User: The target is a thioesterase from Bacteroidota.

Target sequence: MAGLLPAFPSSFPFTAMIPVRITDVNYGNHVGNDAVLSLLHEARMQFLSHYGFTELNCGGAGLIMRDVVIEFKKEIHYGQSLWIDVVAADLSKVSFDLYYRIRIGDTPTPAVLAKTGMVCFDYTAKKIMAVPEIVKSAFQSHS

Starting binder: GIAYAPYEEPSEDKSKFYFVAFSLDENGEIDDYSIQEIDEDTYEELIEGANEEYIKYAKEILSLR

This is the structural model for those sequences.
């Protein structure tokens, strides 16, 4: 896991299976950089939903994205099915990271590795807030 | 959407730290804003990856106090 994401997680509690859509590809018949962000966004929504959360209500907090790092390893083409593994990690006082691994088909070899830094935010008050305890419990539990 | 930045305000004693959220109008001028004092630990969580242009807006907003 060398490169831009040196401490990348090896275990993922959730996988979204997402087909590559024609709207995801550019004129070169491969998924462009902006489409990767959209695929990560879809995977994030499914991950949050798995725990009963949304981006606007993640245990009572809204989420804003602090940063994103994406490492592109292989081209993704129309007609492929993606397995996008997601895990929450690096929980802190007001933030946590989501890590993403995009696989083409059900293989361990990644096409994309990514991380988004998420910050808990009260959209009404326009203030950051602590990561809710229910969110910490959900992301840190073992089954 | 909402633009935001953390900001470190130096002082003779200790720096103060803020989280500034704001919106811009169609001309790029500050439309609305909020200021939240935060501790240094929270600032350190937020500063990596912060938008340099948004930090400039935060400085401007804090000067309006």
């Amino acid at each position: 896991m060398a490169g831009l994401l040196p401490a990348f997680p090896s275990s993922f509690p959730f996988t979204a299976m997402i087909p590559v859509r024609i709207t995801d590809v550019n004129y070169g018949n491969h998924v462009g950089n902006d489409a990767v962000l959209s695929l990560l966004h879809e995977a994030r929504m499914q991950f949050l939903s798995h725990y009963g959360f949304t981006e606007l209500n993640c245990g009572g907090a809204g989420l804003i994205m602090r940063d994103v790092v994406i490492e592109f390893k292989k081209e993704i083409h129309y007609g492929q099915s993606l397995w996008i593994d997601v895990v929450a990690a690096d929980l802190s006082k007001v933030s946590f990271d989501l890590y993403y691994r995009i696989r083409i088909g059900d293989t361990p070899t990644p096409a994309v590795l990514a991380k988004t830094g998420m910050v808990c935010f009260d959209y009404t008050a326009k203030k950051i807030m602590a990561v809710p305890e229910i969110v910490k419990s959900a992301f840190q539990s073992h089954s | 959407g909402i633009a935001y930045a953390p900001y470190e305000e130096p002082s003779e004693d200790k720096s103060k730290f803020y989280f500034v959220a704001f919106s811009l109008d169609e001309n790029g001028e500050i439309d609305d804003y909020s200021i939240q004092e935060i501790d240094e630990d929270t600032y350190e969580e937020l500063i990596e990856g912060a938008n340099e242009e948004y930090i400039k807006y935060a400085k401007e907003i804090l000067s309006l106090r």

Advisor: All structures and binding outcomes here are computed predictions, not measurements.

User: Round 1 is Q36M+D39S. Binder Gln36 rests against target Lys127 and hydrogen-bonds to the Ile128 backbone, while binder Asp39 forms a salt bridge with target Lys93. What happens?

Advisor: The pair is predicted to be severely damaging, and the binder cannot be placed reliably. Methionine lacks glutamine's amide and serine lacks aspartate's charge, so either loss could be responsible.

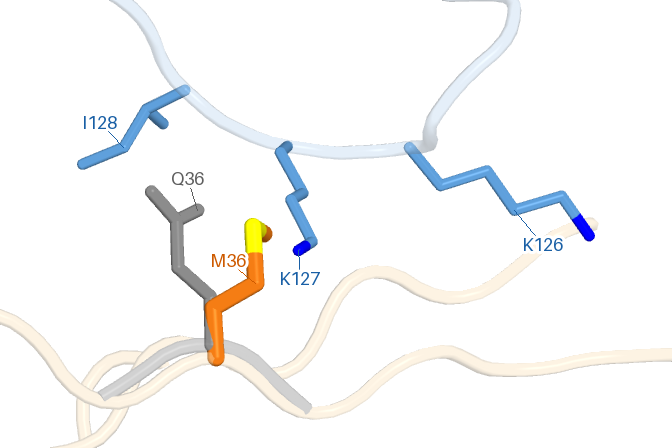
Q36M overlaid on the earlier pose, with the old side chain gray, the new one orange, and target Lys126, Lys127 and Ile128 blue. The close-ups each come from a single predicted structure, whose polar contacts are dashed; only those that persist from model to model count as bonds in the text.

User: Round 2 tries D39W+E45Y. Besides Asp39, it changes the binder's helical Glu45, which hydrogen-bonds to target Ser92, Ser95 and the backbone from Lys93 to Ser95.

Advisor: Heavy damage is predicted, with no dependable binding mode. Both acids become bulky aromatics, and tyrosine probably cannot reproduce the carboxylate's hydrogen bonds.

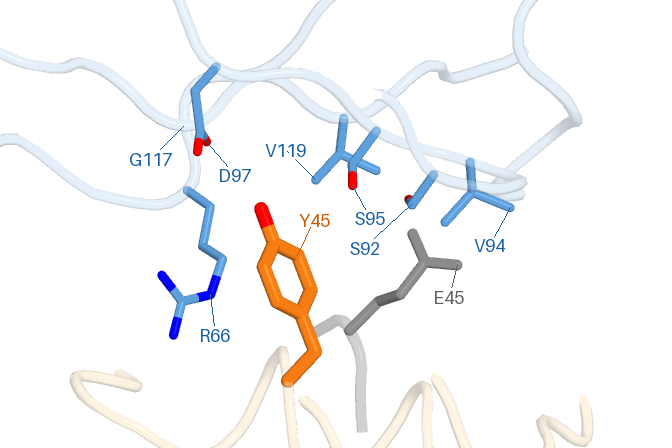
E45Y among target residues including Arg66, Ser92, Val94 and Ser95.

User: What about A21L+E45H in round 3? Binder Ala21 touches target Phe121, and Glu45 holds the target's Ser92 loop.

Advisor: This is also predicted to be very damaging, leaving the pose uncertain. Leucine may crowd Phe121, or histidine may fit the loop poorly.

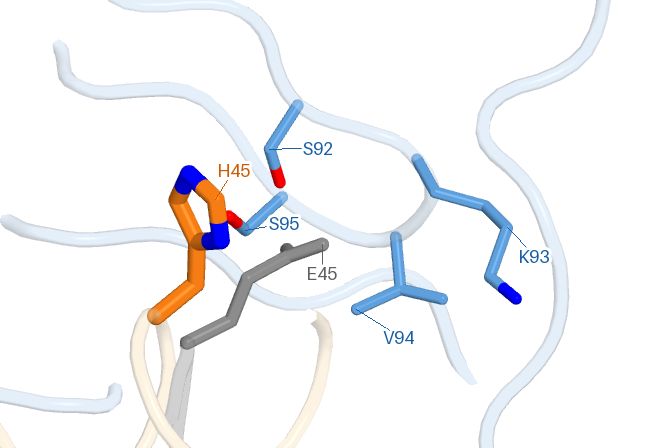
E45H beside target Ser92, Lys93, Val94 and Ser95.

User: Round 4 is F19K+E45Q, changing that same glutamate and binder Phe19, which lies against target Phe121 and Ile128.

Advisor: The prediction is again severe damage, without a trustworthy pose. Lysine brings charge to a greasy patch and glutamine removes it from the loop site; either might explain this.

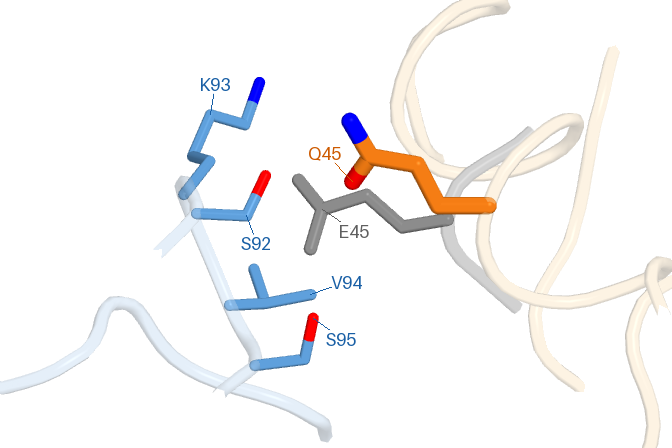
E45Q overlaid on the earlier pose, with target Ser92 through Ser95.

User: Round 5 makes Y4P in the binder's first strand. Tyr4 contacts target Ile64 and hydrogen-bonds to the Met65 backbone.

Advisor: Y4P is predicted to be advantageous and joins the baseline. Pro4 sits against target Ile64 and Arg66. Binder Ile2 shifts from target Phe121 to Ile64, and binder Leu46 replaces Thr42 against target Val94. A compact, rigid ring may suit this surface well enough to outweigh the lost hydrogen bond.

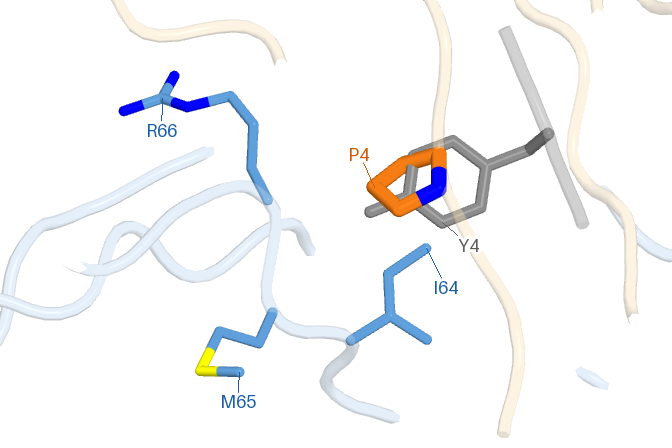
Y4P with target Ile64, Met65 and Arg66.

User: Round 6 adds I2P+S15I, both in binder loops. Ile2 touches target Ile64 and Tyr123; Ser15 has no lasting contact.

Advisor: The combination is predicted to be highly damaging. Neither new residue holds the target, although binder Thr42 regains target Val94. Losing isoleucine's hydrophobic packing is a plausible cause, but S15I could contribute.

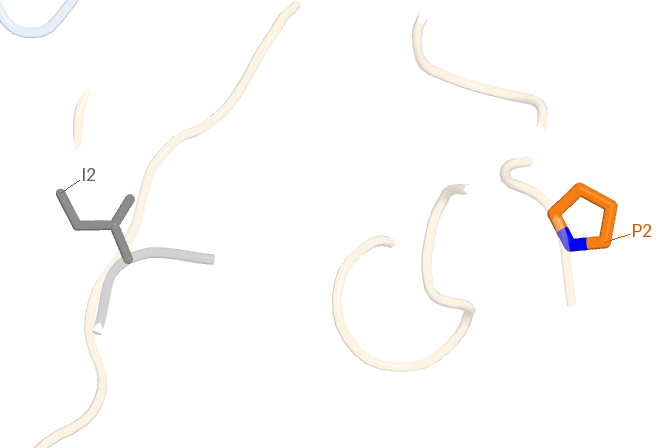
I2P, with the old binder overlaid on the new pose.

User: In round 7, A5G+A50M changes a strand alanine and a loop alanine of the binder, neither in steady contact with the target.

Advisor: Predictions show it as strongly damaging. Neither replacement engages the target, and a hydrogen bond to target Arg66 moves from the binder's Glu45 backbone to that of Glu48. The contacts explain little, though glycine might loosen the strand.

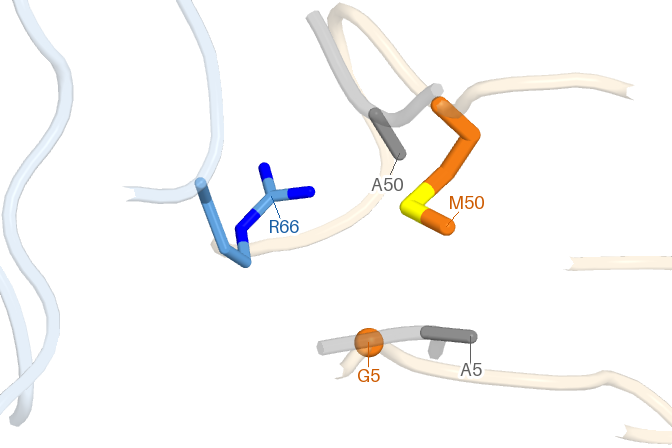
A5G+A50M with target Arg66.

User: Round 8 takes A50M alone, at that same loop position.

Advisor: It is predicted to be tolerated, and the baseline stays. Met50 reaches target Arg66 without evident benefit. This points to A5G, alone or in combination, as the problem in round 7.

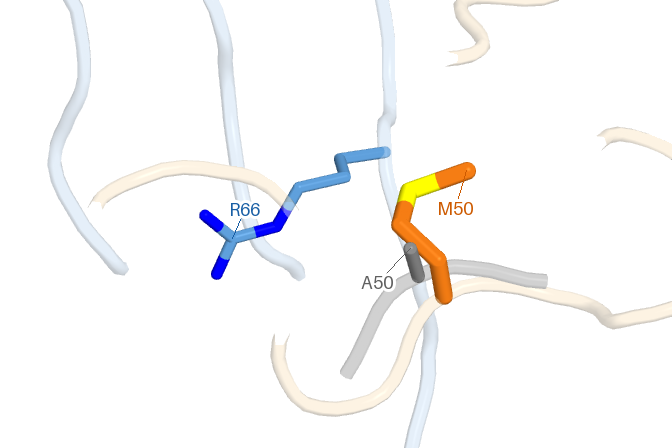
A50M with target Arg66.

User: Round 9 is T42S+L46I in the binder's helix. Thr42 hydrogen-bonds to target Lys93, and Leu46 meets target Val94 and Val119.

Advisor: These mutations are predicted to be damaging. Both positions keep their partners and Ile46 adds target Ile128, but binder Ile2 loses target Ile64. Serine's smaller surface or isoleucine's different branching may worsen the fit.

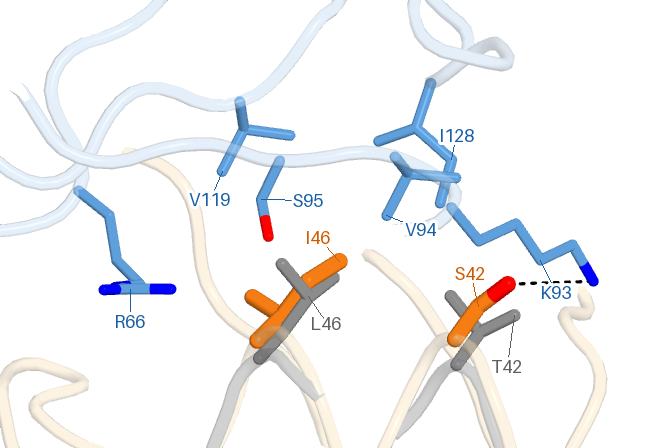
T42S+L46I with target residues including Lys93, Val94, Val119 and Ile128.

User: How does F19Y+E48R fare in round 10? Binder Phe19 contacts target Phe121 and Ile128, while the binder's loop residue Glu48 only grazes target Arg66.

Advisor: It is predicted to be very damaging. Tyr19 keeps those partners, Arg48 finds none, and binder Ile2 trades target Ile64 for Phe121. A hydroxyl in a nonpolar patch could be costly, as could positive charge near Arg66.

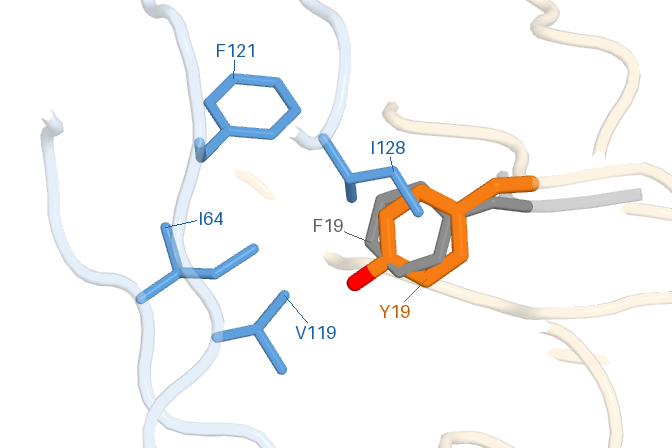
F19Y with target Ile64, Val119, Phe121 and Ile128.

User: Round 11 is Q36N, shortening the binder strand residue that contacts target Lys127 and the Ile128 backbone.

Advisor: The change is predicted to be tolerated, but is not kept. Asn36 preserves both contacts and also bonds to the target's Lys126 backbone, suggesting that either amide can serve here.

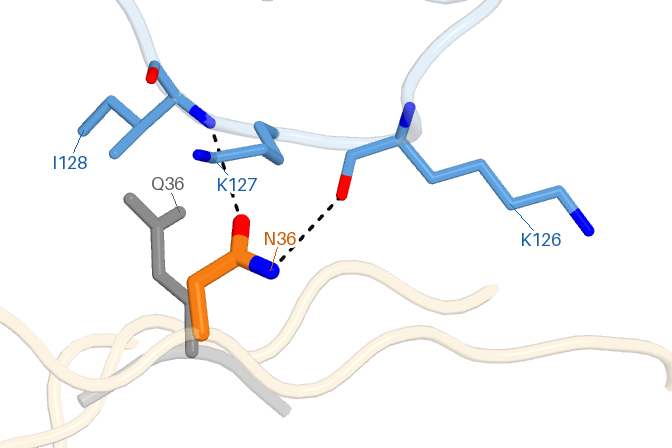
Q36N with target Lys126, Lys127 and Ile128.

User: Round 12 makes E45K alone, where the binder's glutamate bonds to target Ser92 through Ser95.

Advisor: The charge reversal is predicted to be severely damaging. Lys45 merely touches target Ser92, and the hydrogen bonds vanish. The loop's hydroxyls and backbone NH groups probably need a carboxylate, consistent with the tyrosine, histidine and glutamine variants.

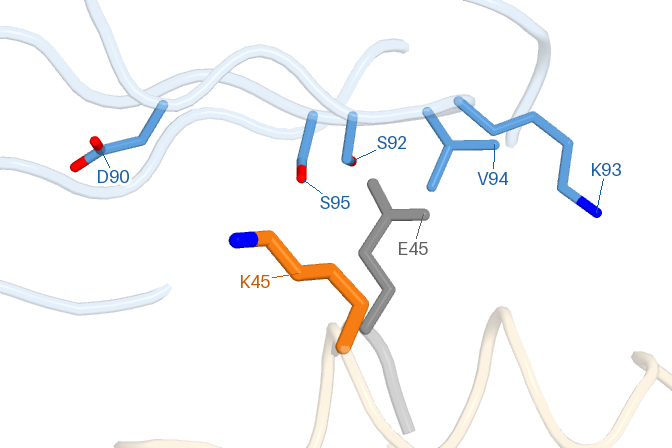
E45K with target Asp90 and Ser92 through Ser95.

User: And E48D in round 13? Binder Glu48 just brushes target Arg66.

Advisor: It comes out as tolerated in the predictions, leaving the baseline unchanged. Asp48 stays equally marginal, so the acid's length seems unimportant.

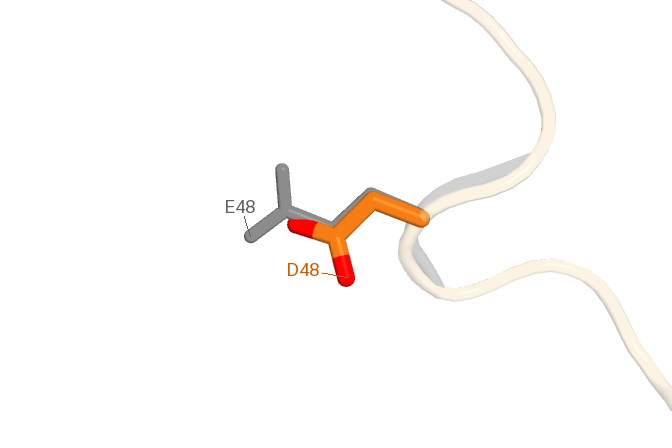
Close-up of the binder's E48D mutation.

User: Round 14 combines F19L+T42I. Binder Phe19 leans on target Phe121 and Ile128, and binder Thr42 hydrogen-bonds to target Lys93.

Advisor: Together they are predicted to be advantageous, and both enter the baseline. Leu19 keeps only Ile128, while Ile42 nestles against target Lys93 and Val94. Binder Ile2 gains target Phe121, and binder Asp39 loses its salt bridge. Better nonpolar packing may outweigh the lost polar contacts, but neither mutation can be credited alone.

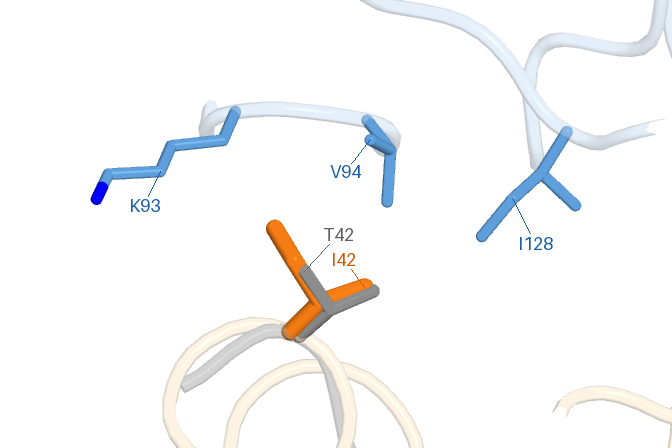
T42I with target Lys93, Val94 and Ile128.

User: Round 15 is F22W. Phe22, in the binder's second strand, makes no persistent target contact.

Advisor: A large damaging effect is predicted, and no reliable complex emerges. Interface contacts do not explain it; the larger ring may disturb the binder's own fold.

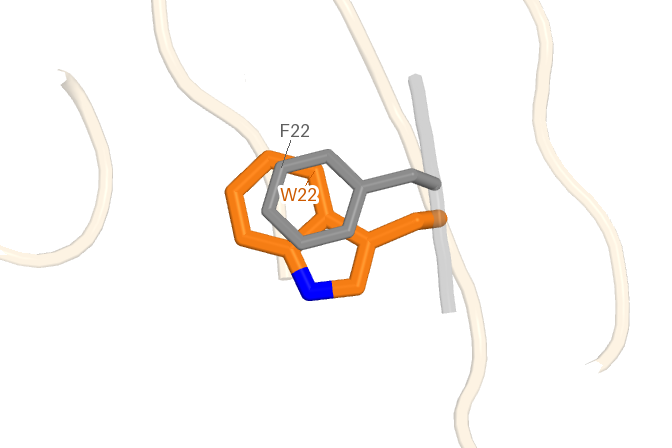
Close-up of the binder's F22W mutation.

User: Round 16 tries I2P+L19F. Binder Ile2 now touches target Ile64, Phe121 and Tyr123, and Leu19 touches target Ile128.

Advisor: This pair is predicted to be damaging. Pro2 loses Phe121, while the restored Phe19 reaches target Ile64, Phe121 and Ile128. Proline may cover the patch less well, though the reversal could also matter.

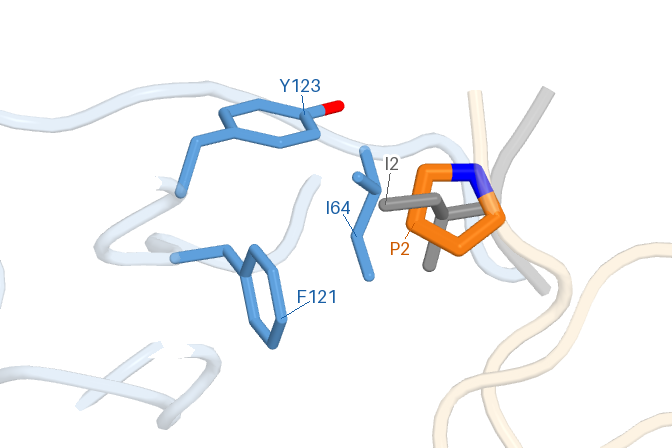
I2P with target Ile64, Phe121 and Tyr123.

User: Round 17 applies I2P+S15I to the current baseline, where binder Ile2 covers that same patch and Ser15 has no steady partner.

Advisor: It is predicted to be severely damaging, with no credible placement. Every variant carrying Pro2 fares worse, which suggests isoleucine matters, but I2P never appears alone.

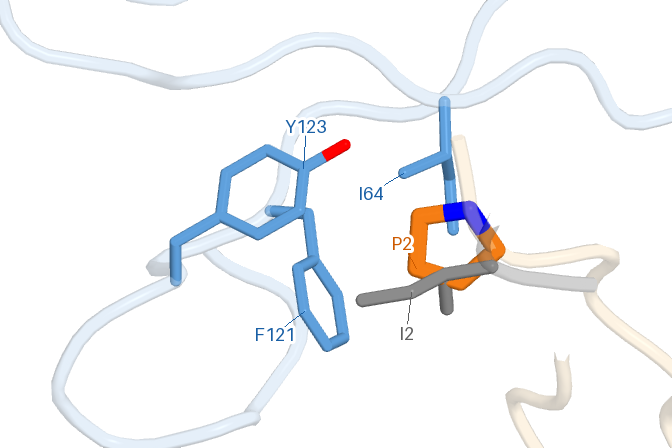
I2P shown with target Ile64, Phe121 and Tyr123.

User: Which design is best overall?

Advisor: The round 14 baseline, Y4P+F19L+T42I, is predicted to be far better than the start and has a confidently modelled interface.

Its sequence: GIAPAPYEEPSEDKSKFYLVAFSLDENGEIDDYSIQEIDEDIYEELIEGANEEYIKYAKEILSLR

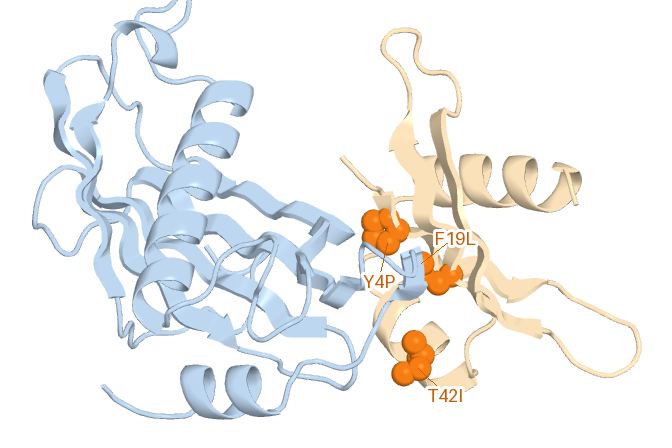
The whole final complex, with the target pale blue, the binder pale orange and the side chains changed by Y4P+F19L+T42I as orange spheres.

User: What does this target want from a binder?

Advisor: Most clearly, the predictions favor glutamate at binder position 45, accepting hydrogen bonds from target Ser92 through Ser95.

They also favor moderately sized nonpolar side chains. Binder Ile2 and Pro4 cover the target surface around Ile64, while binder Leu19 and Ala21 meet target Ile128 and Phe121, respectively. Binder Ile42 and Leu46 lie against target Val94. Of the retained mutations, only Y4P shows its benefit in isolation.

Polar contacts complete the interface. Binder Ser34 and an amide at position 36 bond to the target backbone at Lys126 and Ile128, and binder Asp32 and Asp41 pair with target Lys126 and Lys93.

The predictions argue against replacing binder Glu45 or enlarging Phe22 to tryptophan. Less certainly, because the mutations come in pairs, they disfavor proline at binder position 2, glycine at 5, and lysine or tyrosine at 19.